# Mutating a minibinder against a CrpP-related protein

The surface in question is a largely helical patch on the CrpP-related protein of *Alcaligenes xylosoxydans xylosoxydans*, where a tryptophan, a methionine and leucines lie beside charged side chains. A 68-residue minibinder covers it.

Target sequence: MEDAPRYLGYRAAARGQLLESCPFMRPDKLPTRTGENLTEWRKKVEAWEQGWHDCVNERPRVAPLSTVPADKTQGKAASH

Starting binder: PSARERMYRRAAEPMVREVIRKFPDLSEAEKRILRENPMDLIEYGVEHGLNVEEAARGVIAEIRAALQ

Here is the predicted structure of the unmutated complex.
């Protein structure tokens, strides 16, 4: 479980950064430089991706205006 | 290609370049297959829990067997 990479992905999406901006894809983080095995590197990338998608999935979407009832009583004013 | 595919391809290309540099006995056909299939290095290493050099030895052995 890769909590720090997941947090970094979430933060990147919150800042509007693209999925392709994953920091573990930078030359100094590649397994050719770090010596880590490819499974451990892949786990960090996938955790980052998960965090990125988590943020995107939490963002409010623009709701279709046609689904908003037009004739409702205004706000929370008491009807009594 | 998807953004995820582009991301992984960008990582795989420099790994293949380093493998070609570190394995000077590769034939031109072997180098071409590595460059044309850069994801094989990552997938082999992930499957077997290997670092890049170990994964390269495995992939190169498979390429050599296929070329016989």
């Amino acid at each position: 479980m890769e909590d720090a990479p997941r947090y970094l992905g979430y933060r990147a999406a919150a800042r509007g950064q693209l999925l392709e901006s994953c920091p573990f894809m930078r030359p100094d983080k590649l397994p050719t430089r770090t010596g880590e095995n490819l499974t451990e590197w892949r786990k960090k990338v996938e955790a980052w991706e998960q965090g990125w998608h988590d943020c995107v999935n939490e963002r409010p979407r623009v709701a279709p205006l046609s689904t908003v009832p037009a004739d409702k009583t205004q706000g929370k004013a008491a009807s009594h | 290609p998807s953004a995820r595919e582009r991301m992984y391809r960008r990582a795989a290309e420099p790994m293949v370049r380093e493998v070609i540099r570190k394995f000077p006995d590769l034939s031109e056909a072997e180098k071409r297959i590595l460059r044309e299939n850069p994801m094989d290095l990552i997938e082999y290493g992930v499957e077997h829990g290997l670092n890049v050099e170990e994964a390269a030895r495995g992939v190169i052995a498979e390429i050599r067997a296929a070329l016989q």

The target's Met25, Leu30, Pro31, Leu38 and Trp41 supply nonpolar surface, while its Glu20, Arg42, Glu46 and Glu49 supply charge. All structures and binding outcomes here are computed estimates, and none has been measured. Each mutant is made from the running best, initially the starting binder.

## Arg10Met and Val46Leu

Binder Arg10, in helix 1, only grazes target Glu20. Binder Val46, in helix 3, rests against target Leu38 and Arg42, and its backbone hydrogen-bonds to target Thr39. Is changing them to methionine and leucine bad news for predicted binding?

Yes, very bad news. No reliable bound arrangement emerges. The longer leucine may crowd its site, although either mutation could be responsible.

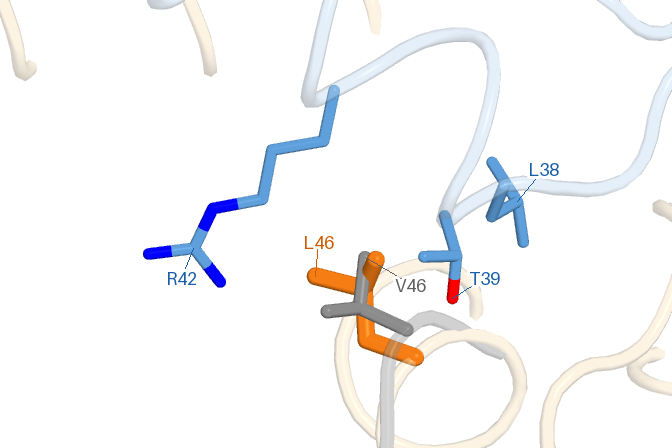
Val46Leu beside target Leu38, Thr39 and Arg42, with the old side chain gray, the new one orange and target residues blue. Here and below, any dashes link polar atoms that lie close in one sampled model; some don't hold up in repeat predictions, and the text doesn't count them.

## Gly58Ala

Binder Gly58 sits in helix 4 without lasting contact with the target. Should we consider alanine here a downgrade from the running best?

No, it is predicted to be essentially a lateral move, and it is not kept. Alanine does not engage the target either, and the loss of a contact between binder Ala3 and target Glu20 appears to matter little.

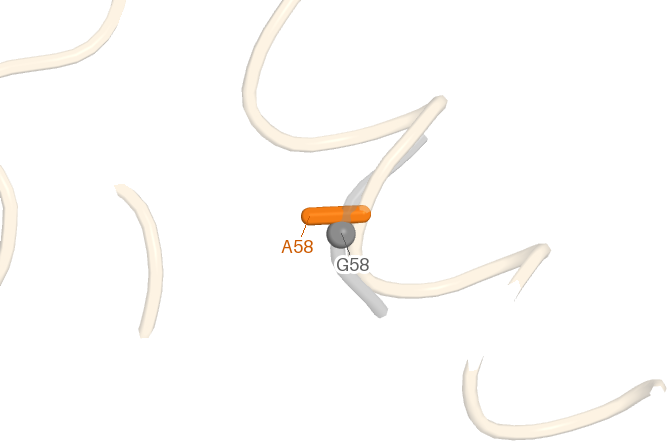
Gly58Ala, with no target residue near enough to show.

## Arg6His and Tyr8His

In helix 1, binder Arg6 forms a salt bridge with target Glu20. Binder Tyr8 lies against target Met25, Trp41, Arg42 and Val45, hydrogen-bonding to that arginine. Is predicted binding gained or reduced with histidine at both positions?

Reduced. His6 loses the salt bridge, and His8 retains only target Met25 while adding a hydrogen bond to target Glu49. Shorter and mostly uncharged, histidine probably replaces neither arginine's charge nor tyrosine's broad packing.

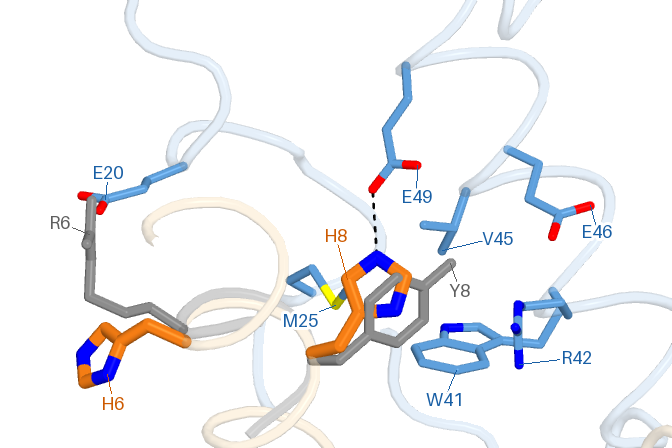
Arg6His and Tyr8His among target residues including Glu20, Met25, Trp41, Arg42 and Glu49.

## Pro14Glu

Binder Pro14 lies within helix 1 and touches target Leu30. Should Pro14Glu be considered a gain-of-binding mutant?

Yes, it gains predicted binding and becomes the running best. Glu14 touches the same leucine, so the contacts do not explain the gain. Removing proline may steady the helix, and the negative charge may suit nearby target Arg33, though no salt bridge appears.

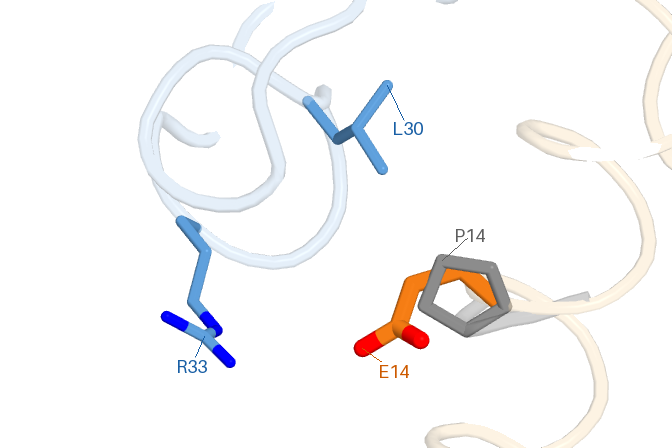
Pro14Glu beside target Leu30 and Arg33.

## Met15Trp and Val46Gln

Binder Met15, in helix 1, nestles among target Leu30, Pro31, Thr32, Leu38 and Trp41, while binder Val46 meets target Leu38, Thr39 and Arg42. Do tryptophan at 15 and glutamine at 46 spell bad news?

Yes, predicted binding falls sharply, and the binder cannot be placed with confidence. Tryptophan may be too bulky for a site that flexible methionine fits, and glutamine would bring a polar group to target Leu38.

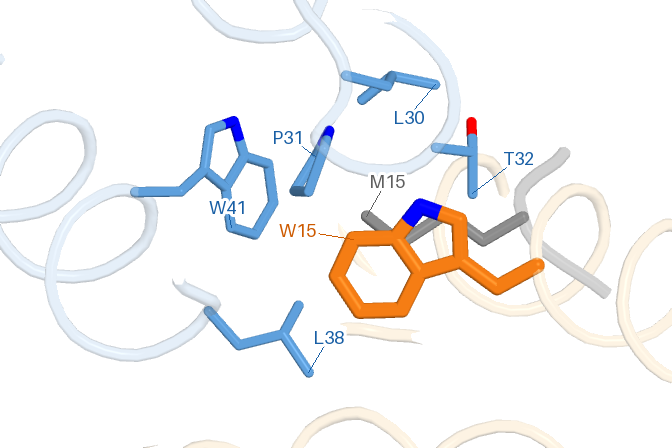
Met15Trp with target Leu30, Pro31, Thr32, Leu38 and Trp41.

## Tyr8Phe and Met15Glu

Binder Tyr8 and Met15 both touch target Trp41 and its nonpolar neighbors. Is a mutant with phenylalanine at 8 and glutamate at 15 a downgrade from the running best?

Yes, a large predicted downgrade, with no convincing complex. Burying a charge at 15 seems costlier than removing a hydroxyl at 8, but the pair does not separate the two effects.

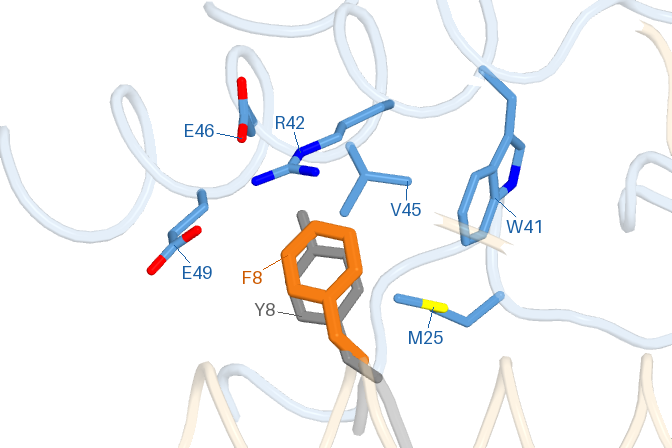
Tyr8Phe with target residues including Met25, Trp41, Arg42 and Val45.

## Ala11Leu and Gly45His

Binder Ala11, in helix 1, sits against target Met25 and Trp41, and binder Gly45, in helix 3, skims target Leu38 and Thr39. With leucine and histidine in their places, is modelled binding gained or reduced?

Greatly reduced. The binding mode becomes uncertain. Small residues probably let these helices approach the target closely, and either larger side chain could hold them off.

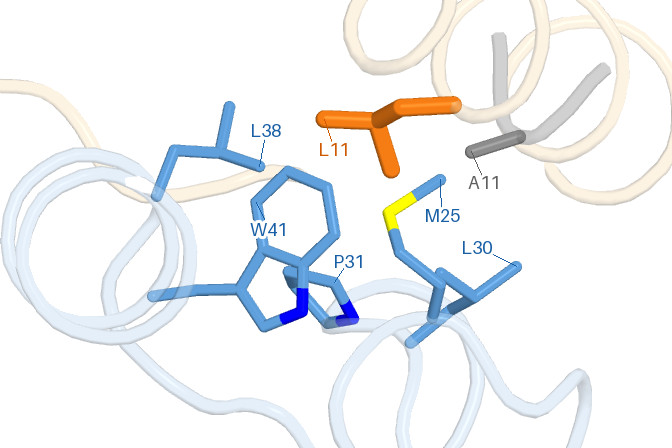
Ala11Leu with target Met25, Leu30, Pro31, Leu38 and Trp41.

## Glu14Pro and Glu53Asp

Binder Glu14 touches target Leu30, whereas binder Glu53, in helix 4, has no regular partner on the target. Does restoring proline at 14 and shortening 53 to aspartate give a gain of binding?

No, it gives a large predicted loss. Neither position changes its contacts, so these offer no explanation. Proline undoes the earlier improvement, and aspartate, a poorer helix former than glutamate, may add to the cost.

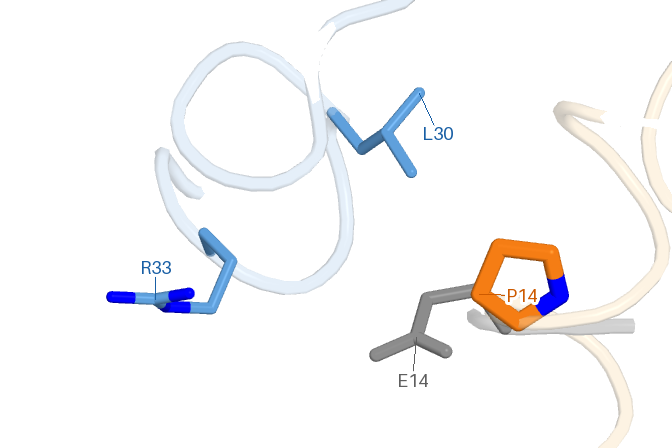
Glu14Pro beside target Leu30 and Arg33.

## Glu14Trp and Leu41Tyr

Here binder Glu14, against target Leu30, becomes tryptophan, and binder Leu41, which just brushes target Leu38 from helix 3, becomes tyrosine. Is that bad news for binding?

Yes, the prediction is far worse and yields no dependable complex. Tryptophan might crowd the interface, or tyrosine might disturb the binder's own packing.

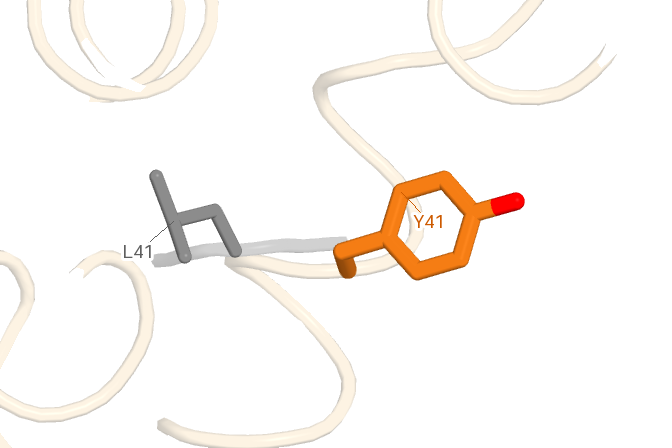
Leu41Tyr laid onto the earlier design's pose, with no target residue near enough to show.

## Glu14Met and Glu18Leu

Along helix 1, binder Glu14 and Glu18 touch target Leu30 and Thr32, respectively. Should swapping them for methionine and leucine count as a downgrade?

Yes, a predicted downgrade. Both contacts persist and Met14 also reaches target Pro27, though binder Met7 loses target Leu19. The added nonpolar surface may not repay the removal of negative charge near target Arg33.

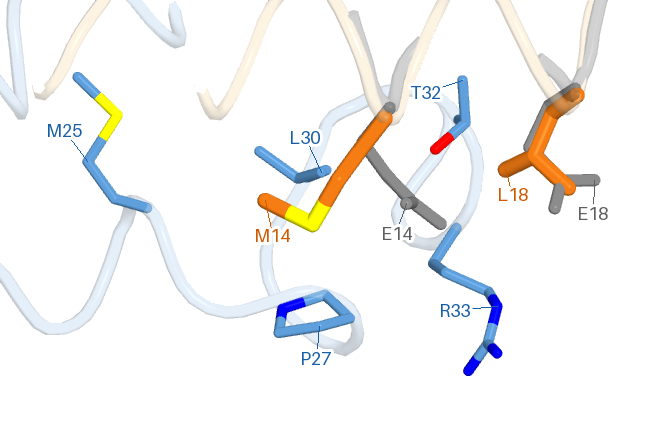
Glu14Met and Glu18Leu with target Met25, Pro27, Leu30, Thr32 and Arg33.

## Lys22Arg and Val52Ile

Binder Lys22, in helix 1, has no consistent target contact, while binder Val52, in helix 4, meets target Pro31, Thr32 and Leu38. Is computed binding gained or reduced with arginine at 22 and isoleucine at 52?

Gained, and both mutations join the running best. Arg22 hydrogen-bonds to the backbone of target Thr32, and Ile52 touches only that threonine. Arginine's long reach and hydrogen-bond donors offer a plausible reason, but neither mutation is tested alone.

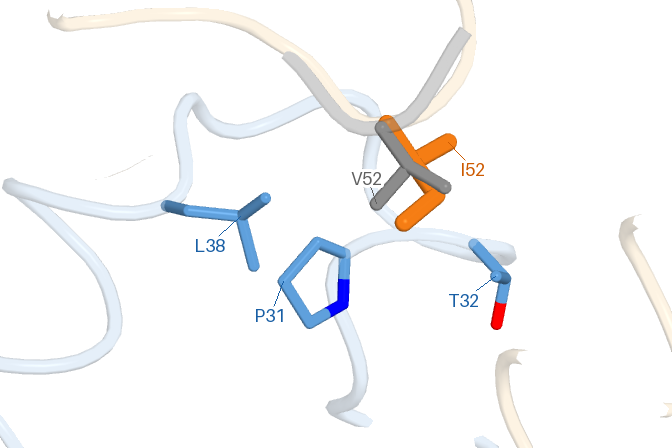
Val52Ile beside target Pro31, Thr32 and Leu38.

## Gly45Val

Binder Gly45 makes only glancing contact with target Leu38 and Thr39. Does valine here make a gain-of-binding mutant?

No, predicted binding drops steeply, leaving no trustworthy placement. This single mutation shows that the position is sensitive. It may lack room for a side chain or need a backbone shape that favors glycine, and either would fit the earlier histidine mutant too.

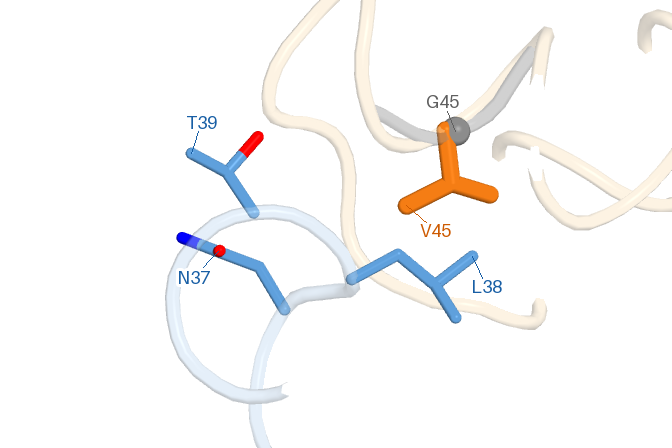
Gly45Val laid onto the earlier design's pose, beside target Asn37, Leu38 and Thr39.

## Arg21Glu and Lys31Arg

Neither binder Arg21, in helix 1, nor binder Lys31, in helix 2, stays in touch with the target. Are glutamate at 21 and arginine at 31 bad news for predicted binding?

No, neither good nor bad, and the running best stands. The new residues also lack steady target contacts. Elsewhere, binder Ala11 picks up contact with target Met25, and binder Glu18 gains a hydrogen bond to target Thr32 and a salt bridge to target Arg33. Extra contacts evidently need not improve a design.

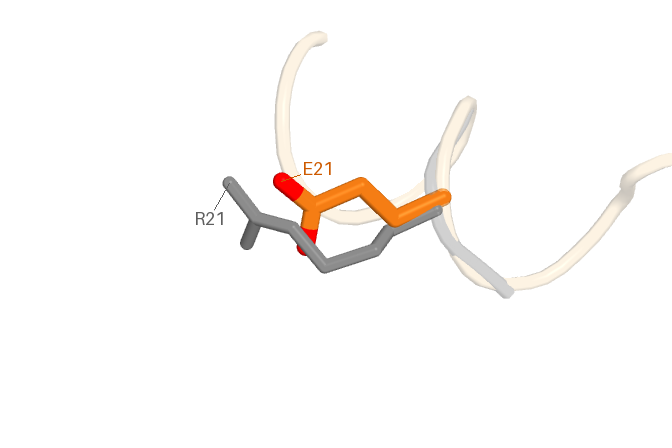
Arg21Glu, with no target residue close enough to draw.

## Met39Glu and Glu62Lys

Binder Met39, in helix 3, and Glu62, in helix 4, make no sustained target contact. Are glutamate at 39 and lysine at 62 a downgrade from the running best?

No, a predicted upgrade, and both are carried forward. Neither engages the target directly, but binder Glu43 now forms a salt bridge with target Arg42. The altered charges may favor that pairing or stabilize the binder, with each mutation's share unknown.

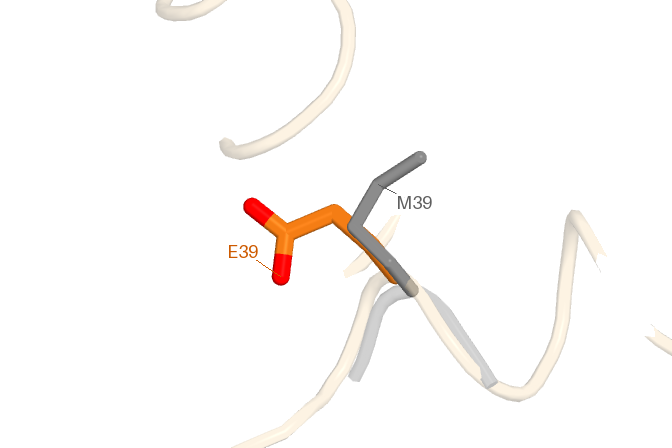
Met39Glu, with no target residue within drawing distance.

## Met15Arg

Binder Met15 is surrounded by target Leu30, Pro31, Thr32, Leu38 and Trp41. Is expected binding gained or reduced with arginine here?

Reduced by a wide margin, with no well-defined complex. Together with the tryptophan and glutamate mutants, this single change suggests that the site accepts neither charge nor extra bulk.

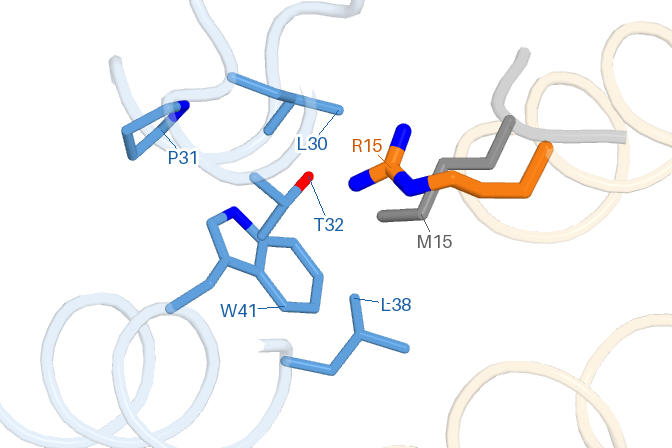
Met15Arg among target Leu30, Pro31, Thr32, Leu38 and Trp41.

## Ala11Glu and Ile52Phe

Binder Ala11 lies against target Met25 and Trp41, and binder Ile52 against target Thr32. Should we expect a gain of binding from glutamate at 11 and phenylalanine at 52?

No, a heavy loss is predicted. Glu11 keeps alanine's partners and Phe52 adds target Pro31. Binder Tyr8 leaves target Trp41 and hydrogen-bonds to target Glu49, binder Arg4 loses its salt bridge to target Glu46, and binder Met7 gains target Leu19. A charge against nonpolar surface, a bulky ring, or both may shift helix 1.

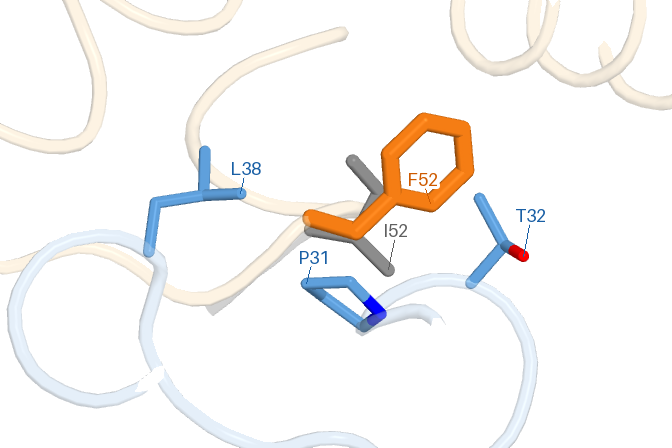
Ile52Phe beside target Pro31, Thr32 and Leu38.

## What does this target want from a binder?

The best design overall carries Pro14Glu, Lys22Arg, Met39Glu, Val52Ile and Glu62Lys. Its predicted binding is far better than the starting binder's, and its interface is modelled with confidence.

Final binder: PSARERMYRRAAEEMVREVIRRFPDLSEAEKRILRENPEDLIEYGVEHGLNIEEAARGVIAKIRAALQ

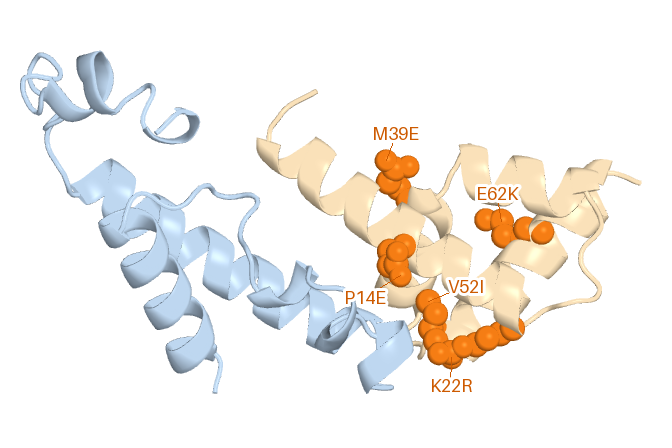
The final complex, with the target pale blue, the binder pale orange and side chains that differ from the start as orange spheres.

The predictions favor keeping the binder's nonpolar center: flexible Met15, small Ala11, aromatic Tyr8 and aliphatic Ile42 around target Trp41, with compact Val46 against target Leu38 and glycine at binder position 45. The backbones of binder Val46 and Leu50 add hydrogen bonds to target Thr39 and Leu38.

Around that center, they favor complementary polar groups. Binder Arg4 pairs with target Glu46 and Glu49, binder Arg6 with target Glu20, binder Glu43 with target Arg42, and binder Arg22 with the backbone of target Thr32. Glutamate is preferred to proline at binder position 14.

The clearest things to avoid in the binder are arginine at 15 and valine at 45. Less directly, paired mutations argue against bulk or charge at 11 and 15, larger side chains at 46, histidines at 6 and 8, and nonpolar replacements for Glu14 and Glu18.